# Nanobody design against a Pectinidae D-dopachrome decarboxylase

Target, D-dopachrome decarboxylase from Pectinidae: MPFIMCYTNLTKDKLPDEFAKWISELVSEVLTKPMEKITTTVSTDIDMMRMGSSGPTMMVQIHSIGVFDAERNPGYTEKFIKAIHEKLEVPPNRVVLQYLPVDKVMVGNVP

Starting nanobody binder, numbered sequentially: EVQLVESGGGLVQPGGSLRLSCAASGRISSINNMGWYRQAPGKGRELVAGIQDSGDYTGYADSVKGRFTISRDNAKNTLYLQMNSLRPEDTAVYYCAFPDFGRSGGSYYYKKYWGQGTLVTVSS

This is the structural model for those sequences.
Amino acid sequence: MPFIMCYTNLTKDKLPDEFAKWISELVSEVLTKPMEKITTTVSTDIDMMRMGSSGPTMMVQIHSIGVFDAERNPGYTEKFIKAIHEKLEVPPNRVVLQYLPVDKVMVGNVP
Amino acid sequence: EVQLVESGGGLVQPGGSLRLSCAASGRISSINNMGWYRQAPGKGRELVAGIQDSGDYTGYADSVKGRFTISRDNAKNTLYLQMNSLRPEDTAVYYCAFPDFGRSGGSYYYKKYWGQGTLVTVSS
Repeated sequence: MPFIMCYTNLTKDKLPDEFAKWISELVSEVLTKPMEKITTTVSTDIDMMRMGSSGPTMMVQIHSIGVFDAERNPGYTEKFIKAIHEKLEVPPNRVVLQYLPVDKVMVGNVP
Repeated sequence: EVQLVESGGGLVQPGGSLRLSCAASGRISSINNMGWYRQAPGKGRELVAGIQDSGDYTGYADSVKGRFTISRDNAKNTLYLQMNSLRPEDTAVYYCAFPDFGRSGGSYYYKKYWGQGTLVTVSS
């Protein structure tokens, strides 16, 4: 049950149409999780600073069950950075991933 | 560029089995994740099973868990889907996908390749 929170200082008009769908599909591919298990929020026009700069930045927080560990996470990061940079032209060093493992009992939803 | 060719679809009775294959050819620069998707009439394309580039990690749609098994043979650049205990609701066109995460000309790129699909019909 991945939860995806995207935060960016890009304005909404700088994102492609249906970006929430696009990032959900990317996460589904990279984590091998079905789309029907993914919930996504995209927040634009946010005041952001990274490495002393207010330049274009995207932070992606991904909460998920059973997919994150020290061996797998670097490969995920490389894939996400490549795809997001190509899609949005955010510099690779300004795309930030945060992986948040979730225990199944901490997720409340209907089946 | 990468070309994907699915095979192994057909007509099968409920409870039967099929094995799908997806042969990848062309300019394959590295091992990437691969997946099987399906599209039933009147529905969107959905992930059925995925396998990560290492081959050690797989993911399945809930509707197929315990019945379908994804595997890959990297020496042959071939992806497989073993489908057991088939049900009428498994009827769909099945597609393989190859999301290529790489570099071209010093730039990052991401491109998703799809096969033409193979029809699976589960009916008595």

All structures and binding outcomes here were computed, and none was measured.

## CDR3 against the target helices

In round 1, F101->M was predicted to bind far worse than the starting design. Binder F101, in CDR3, had packed against target L26, V30 and K79, and with methionine no reliable complex emerged. A flexible chain probably could not replace the broad, rigid ring.

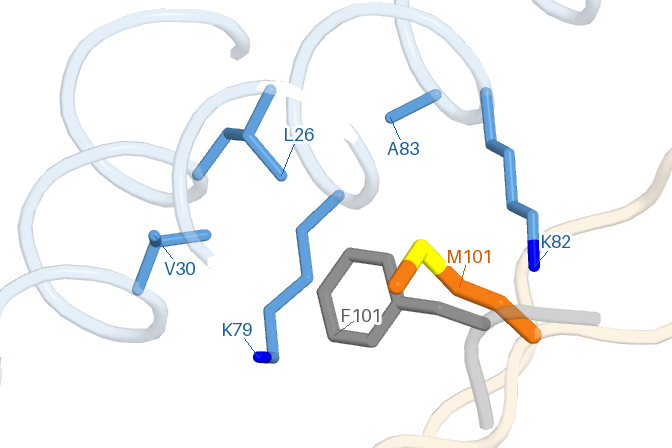
F101->M beside target L26, V30, K79, K82 and A83, with the old side chain gray, the new one orange and target residues blue. In every panel, a dashed line is a polar contact in that particular model; the discussion ignores those that don't recur across predictions.

In round 2, P99->L was beneficial for predicted binding and became the running best. Both residues packed against target E29 from CDR3. The gains lay in CDR1, where binder I31 now rested on target E78 and K79, and binder N32 made a backbone hydrogen bond to that lysine. Removing proline's constraint may have let the loops settle differently.

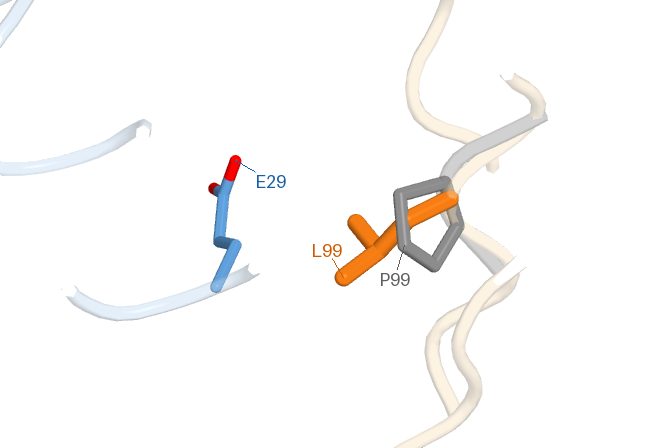
P99->L beside target E29.

## The margins of CDR2 and CDR3

In round 3, T58->I likely lost to the running best on predicted binding. This CDR2 position only grazed target T32 with either side chain, so the contacts did not explain the loss.

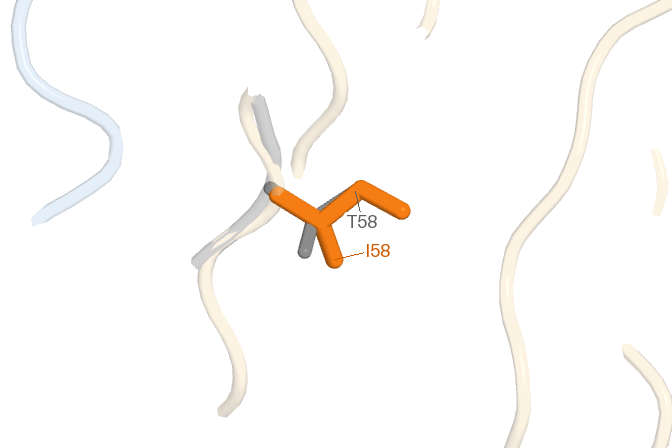
T58->I, with no target residue near enough to draw.

In round 4, the prediction had R103->W binding worse than the running best. Binder R103, in CDR3, had made a backbone hydrogen bond to target K82, whereas tryptophan found no lasting contact. Its bulk may have shifted the loop while offering nothing in return.

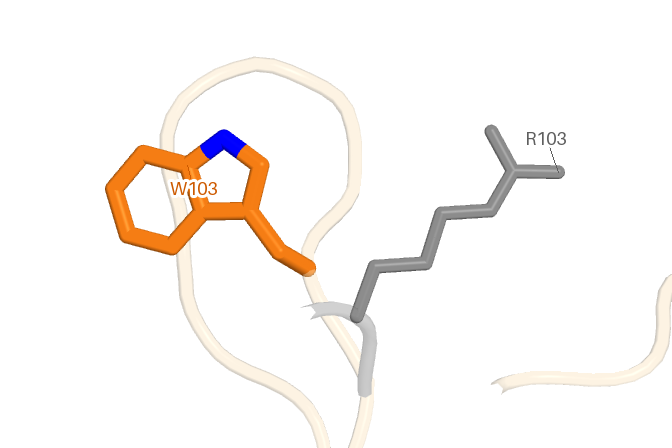
R103->W, with the old binder laid onto the new pose and no target residue near enough to draw.

## CDR1 near target K79

In round 5, N33->Y was very harmful to modelled binding. Binder N33 had hydrogen-bonded to the backbone of target E29 and V30, and to target K79. The variant had no dependable pose, suggesting that a large ring could not stand in for a compact amide that both donates and accepts hydrogen bonds.

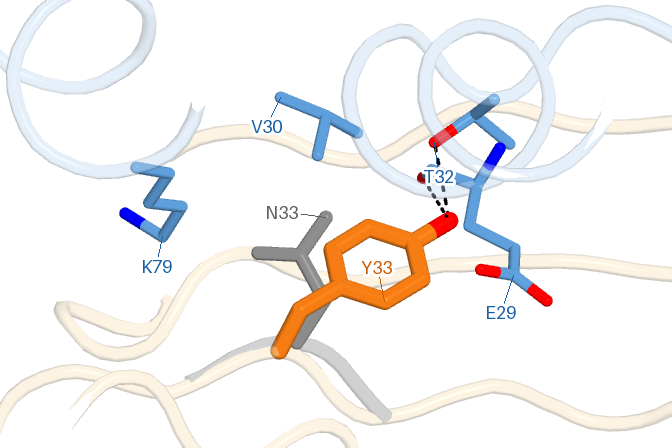
N33->Y beside target E29, V30, T32 and K79.

In round 6, I31->Y likely beat the running best on predicted binding and was carried forward with P99->L. Tyrosine kept isoleucine's packing on target E78 and K79 and also reached target G75. Glycine leaves a helix surface open, which may suit a flat ring. Binder N32 lost its bond to target K79 and binder L47 left target T32, while a potentially repulsive pairing of binder E46 with target E36 disappeared.

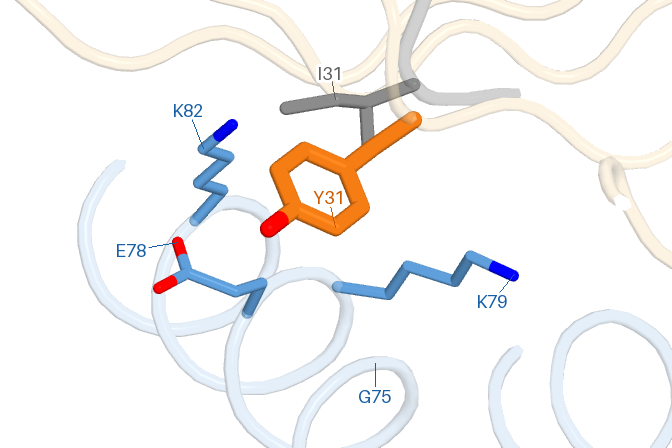
I31->Y beside target G75, E78, K79 and K82.

## The flanks at target H85 and T32

In round 7, Y108->M was predicted to bind worse than the running best. Binder Y108, in CDR3, had covered target I81, K82, H85 and P92, and methionine no longer reached I81. Binder Y31 and R103 gained hydrogen bonds, but binder Q52, F101 and Y110 lost contact with target Y76, L26 and W22, respectively. The wider ring probably helped seat the whole loop.

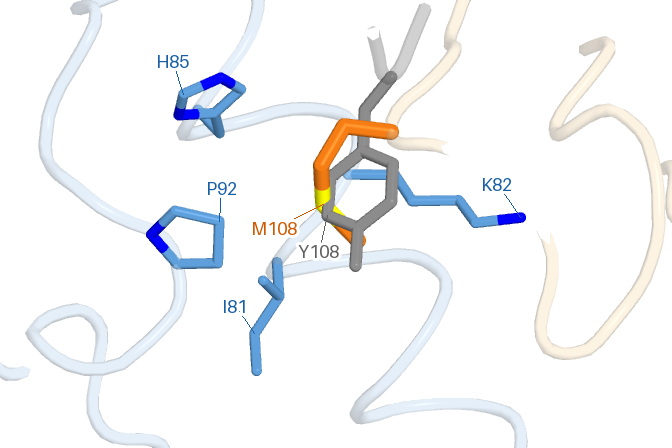
Y108->M beside target I81, K82, H85 and P92.

In round 8, G50->D harmed predicted binding. In CDR2, glycine had scarcely met target T32, while aspartate packed against it. Binder Q52 traded its hydrogen bond to target Y76 for one to T32, binder Y57 lost its bond to target E71, and binder D62 lost its salt bridge to target K37. The added side chain seemed to displace its neighbours.

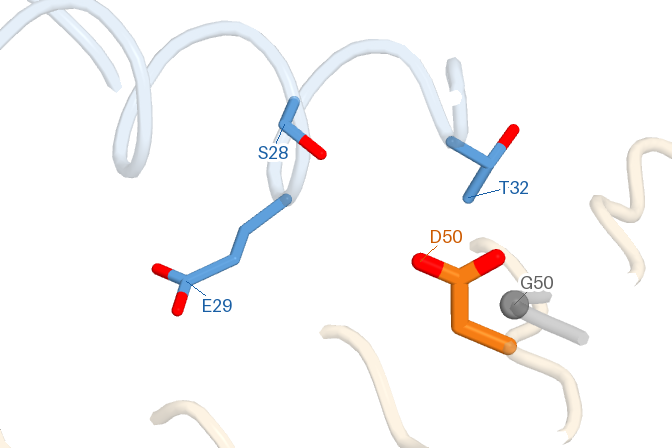
G50->D beside target S28, E29 and T32.

## CDR3 around target L26

In round 9, F101->Y likely lost to the running best in the model. Tyrosine kept the packing on target V30 and K79 and a backbone hydrogen bond to target K82, but lost target L26. Binder Y57 also let go of target E71. The hydroxyl was probably a poor fit for this nonpolar spot.

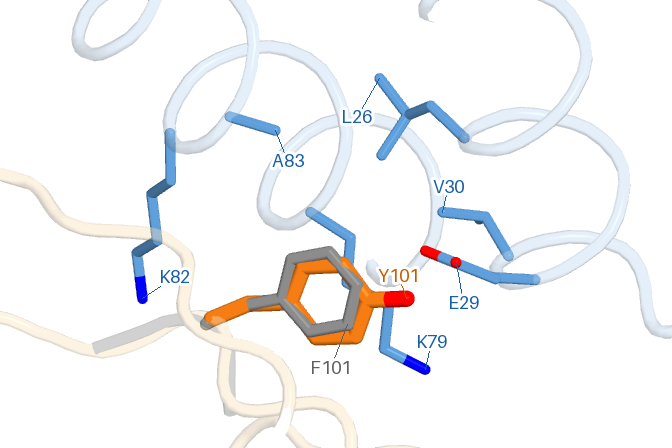
F101->Y beside target L26, E29, V30, K79, K82 and A83.

In round 10, the F101->I variant was predicted to bind far worse than the running best. No credible pose remained to preserve the ring's contacts with target L26, V30 and K79. Isoleucine is hydrophobic but shorter and branched, so shape apparently mattered too.

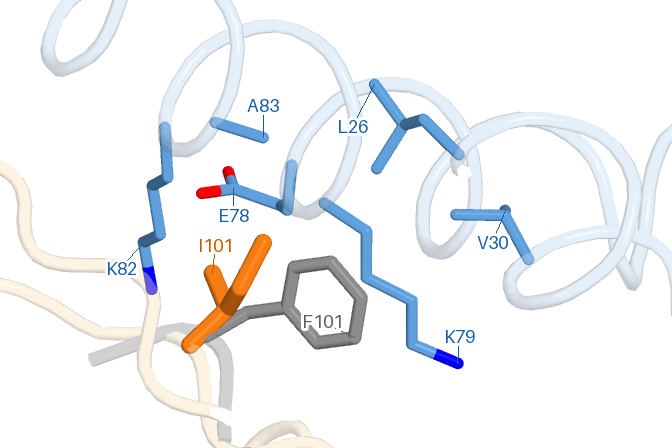
F101->I laid onto the earlier design's pose, beside target L26, V30, E78, K79, K82 and A83.

In round 11, Y110->R was severely harmful to computed binding. Binder Y110 had packed on target W22, L26 and A83, hydrogen-bonded to target E29, and bonded through its backbone to target E86. Arginine gave no reliable complex, suggesting that a charge complementary to the nearby glutamates could not replace aromatic packing.

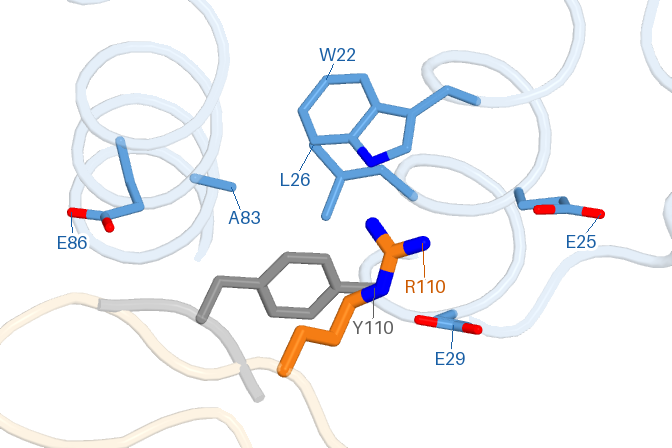
Y110->R beside target W22, E25, L26, E29, A83 and E86.

In round 12, F101->Q likely lost heavily to the running best on predicted binding. The model could not place the variant with confidence. A polar amide was presumably ill suited to target L26 and V30, where the ring had rested.

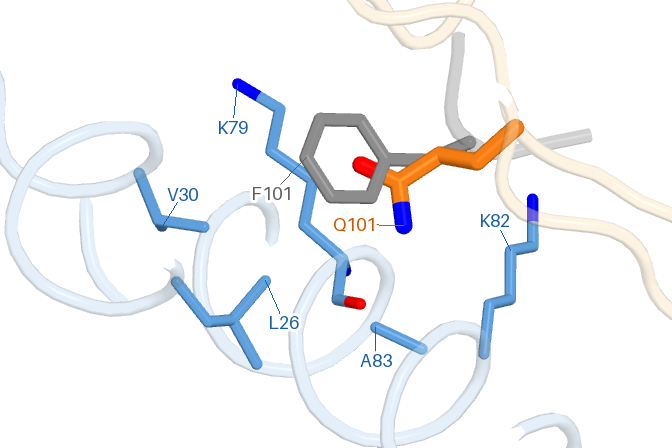
F101->Q laid onto the earlier design's pose, beside target L26, V30, K79, K82 and A83.

## The residues surrounding target K79

In round 13, D53->S was predicted to bind far worse than the running best. Binder D53, in CDR2, had formed a salt bridge with target K79, and the shorter, neutral serine left the pose uncertain. That charge pair appeared to be an anchor.

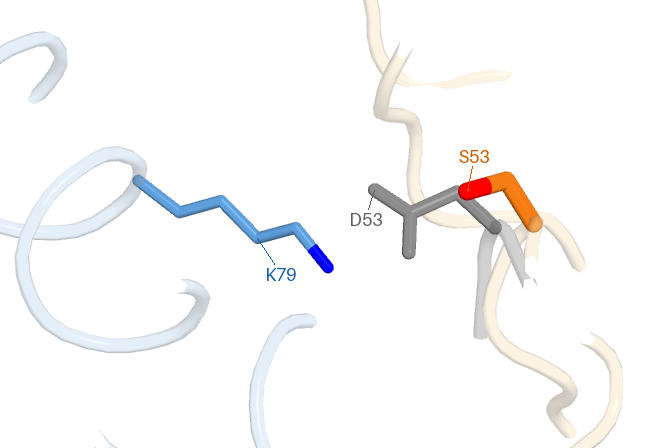
D53->S laid onto the earlier design's pose, beside target K79.

In round 14, F101->D did great harm to predicted binding, and no trustworthy pose was found. Although target K79 and K82 offered positive charge, aspartate removed the ring and would have put a carboxylate against target L26 and V30, probably at a high cost in lost hydration.

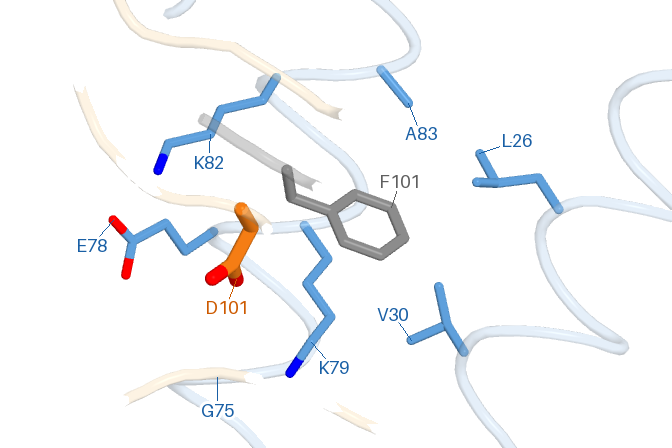
F101->D beside target L26, V30, G75, E78, K79, K82 and A83.

In round 15, N33->K likely fell far behind the running best on modelled binding. No settled complex replaced asparagine's hydrogen bonds to target E29, V30 and K79. Lysine might have repelled K79, but neutral tyrosine had also fared badly, so the shared problem was probably losing a small, well-fitted amide.

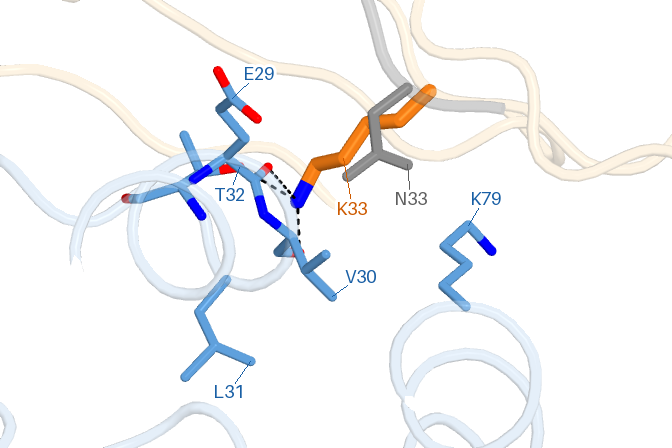
N33->K beside target E29, V30, L31, T32 and K79.

## The outer contacts of CDR2 and CDR3

In round 16, the prediction had Y57->A binding far worse than the running best. In CDR2, alanine still touched target R72 but lost tyrosine's hydrogen bond to target E71. Binder N33 and L47 gained packing, while binder Y31, Q52 and F101 lost contact with target K79, Y76 and L26, respectively. The tyrosine may have braced the wider interface.

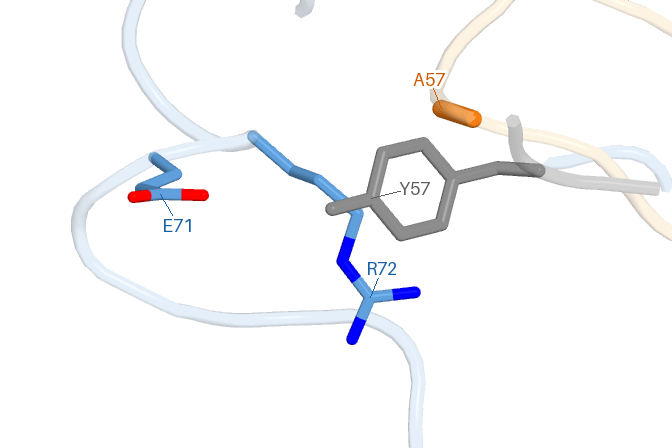
Y57->A beside target E71 and R72.

In round 17, G50->N was strongly harmful to predicted binding. Asparagine packed on target T32, which glycine had only brushed, and binder Q52 gained a hydrogen bond to the backbone of target V30. These gains did not explain the loss. Since aspartate had also hurt, crowding or the loss of glycine's backbone freedom seemed likelier than charge.

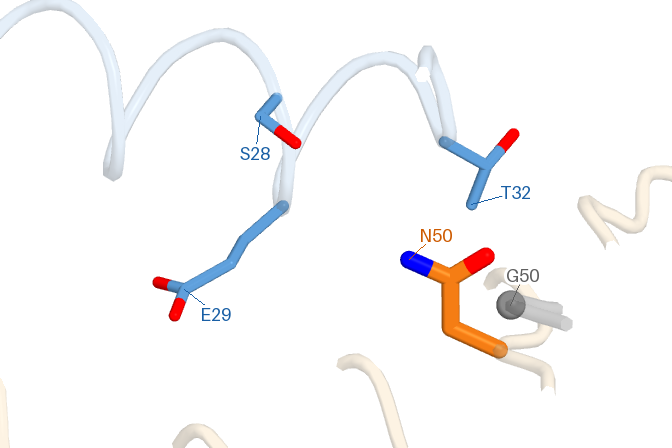
G50->N beside target S28, E29 and T32.

In round 18, R103->T likely won on predicted binding and became the running best. By then the CDR3 arginine had no persistent target contact, and threonine only skimmed target K82. Binder F101 gained packing on target A83, although binder E46 again approached the like-charged target E36. Given the tryptophan result, a smaller residue may have let the loop sit closer.

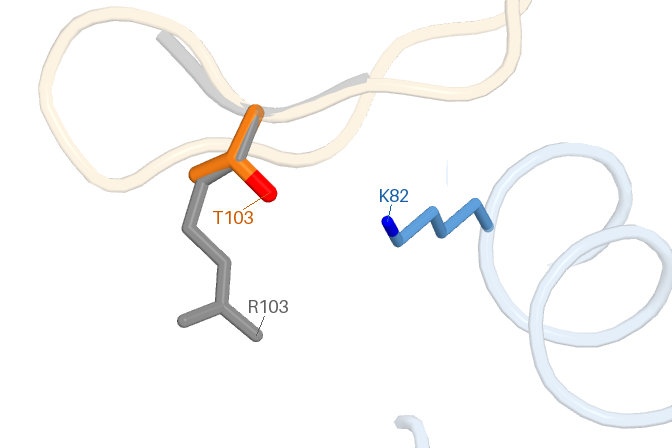
R103->T beside target K82.

## The assembled interface

The best design overall carried I31->Y + P99->L + R103->T. It had a confidently modelled interface and was predicted to bind far better than the start.

Final sequence: EVQLVESGGGLVQPGGSLRLSCAASGRISSYNNMGWYRQAPGKGRELVAGIQDSGDYTGYADSVKGRFTISRDNAKNTLYLQMNSLRPEDTAVYYCAFLDFGTSGGSYYYKKYWGQGTLVTVSS

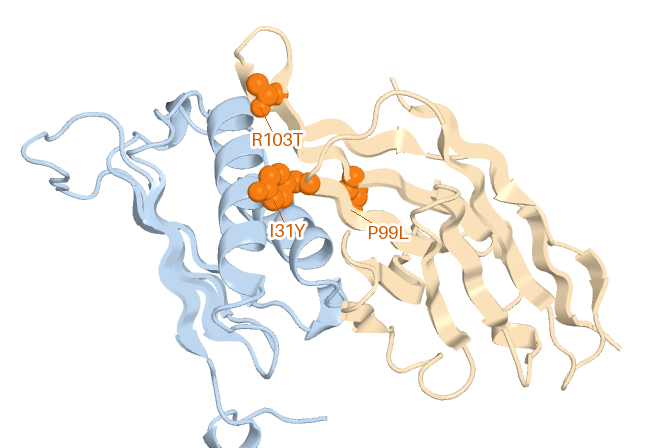
The final complex, with the target pale blue, the binder pale orange and side chains that differ from the start as orange spheres.

## What the target wants from a binder

The predictions favored aromatic rings against the target helices. Binder F101, on target L26, V30, K79 and A83, was preferred to every substitute, with tyrosine the least damaging. Binder Y110 covered target W22 and L26, Y108 covered target I81, K82, H85 and P92, and Y31 lay on target E78 and K79. Binder Y57 held target E71 and R72.

Among polar contacts, they favored a small amide at binder 33 for the backbone of target E29 and V30, and an acid at binder 53 for target K79. Binder Q52 bonded to target Y76, K112 paired with target E25 and E29, and D62 paired with target K37, though none of these binder residues was mutated.

At the margins, the predictions preferred glycine at binder 50, threonine at 58 and 103, and leucine over proline at 99. They argued against replacing the interface rings with non-aromatic side chains, removing the charge at 53, or adding bulk at 33, 50 or 103.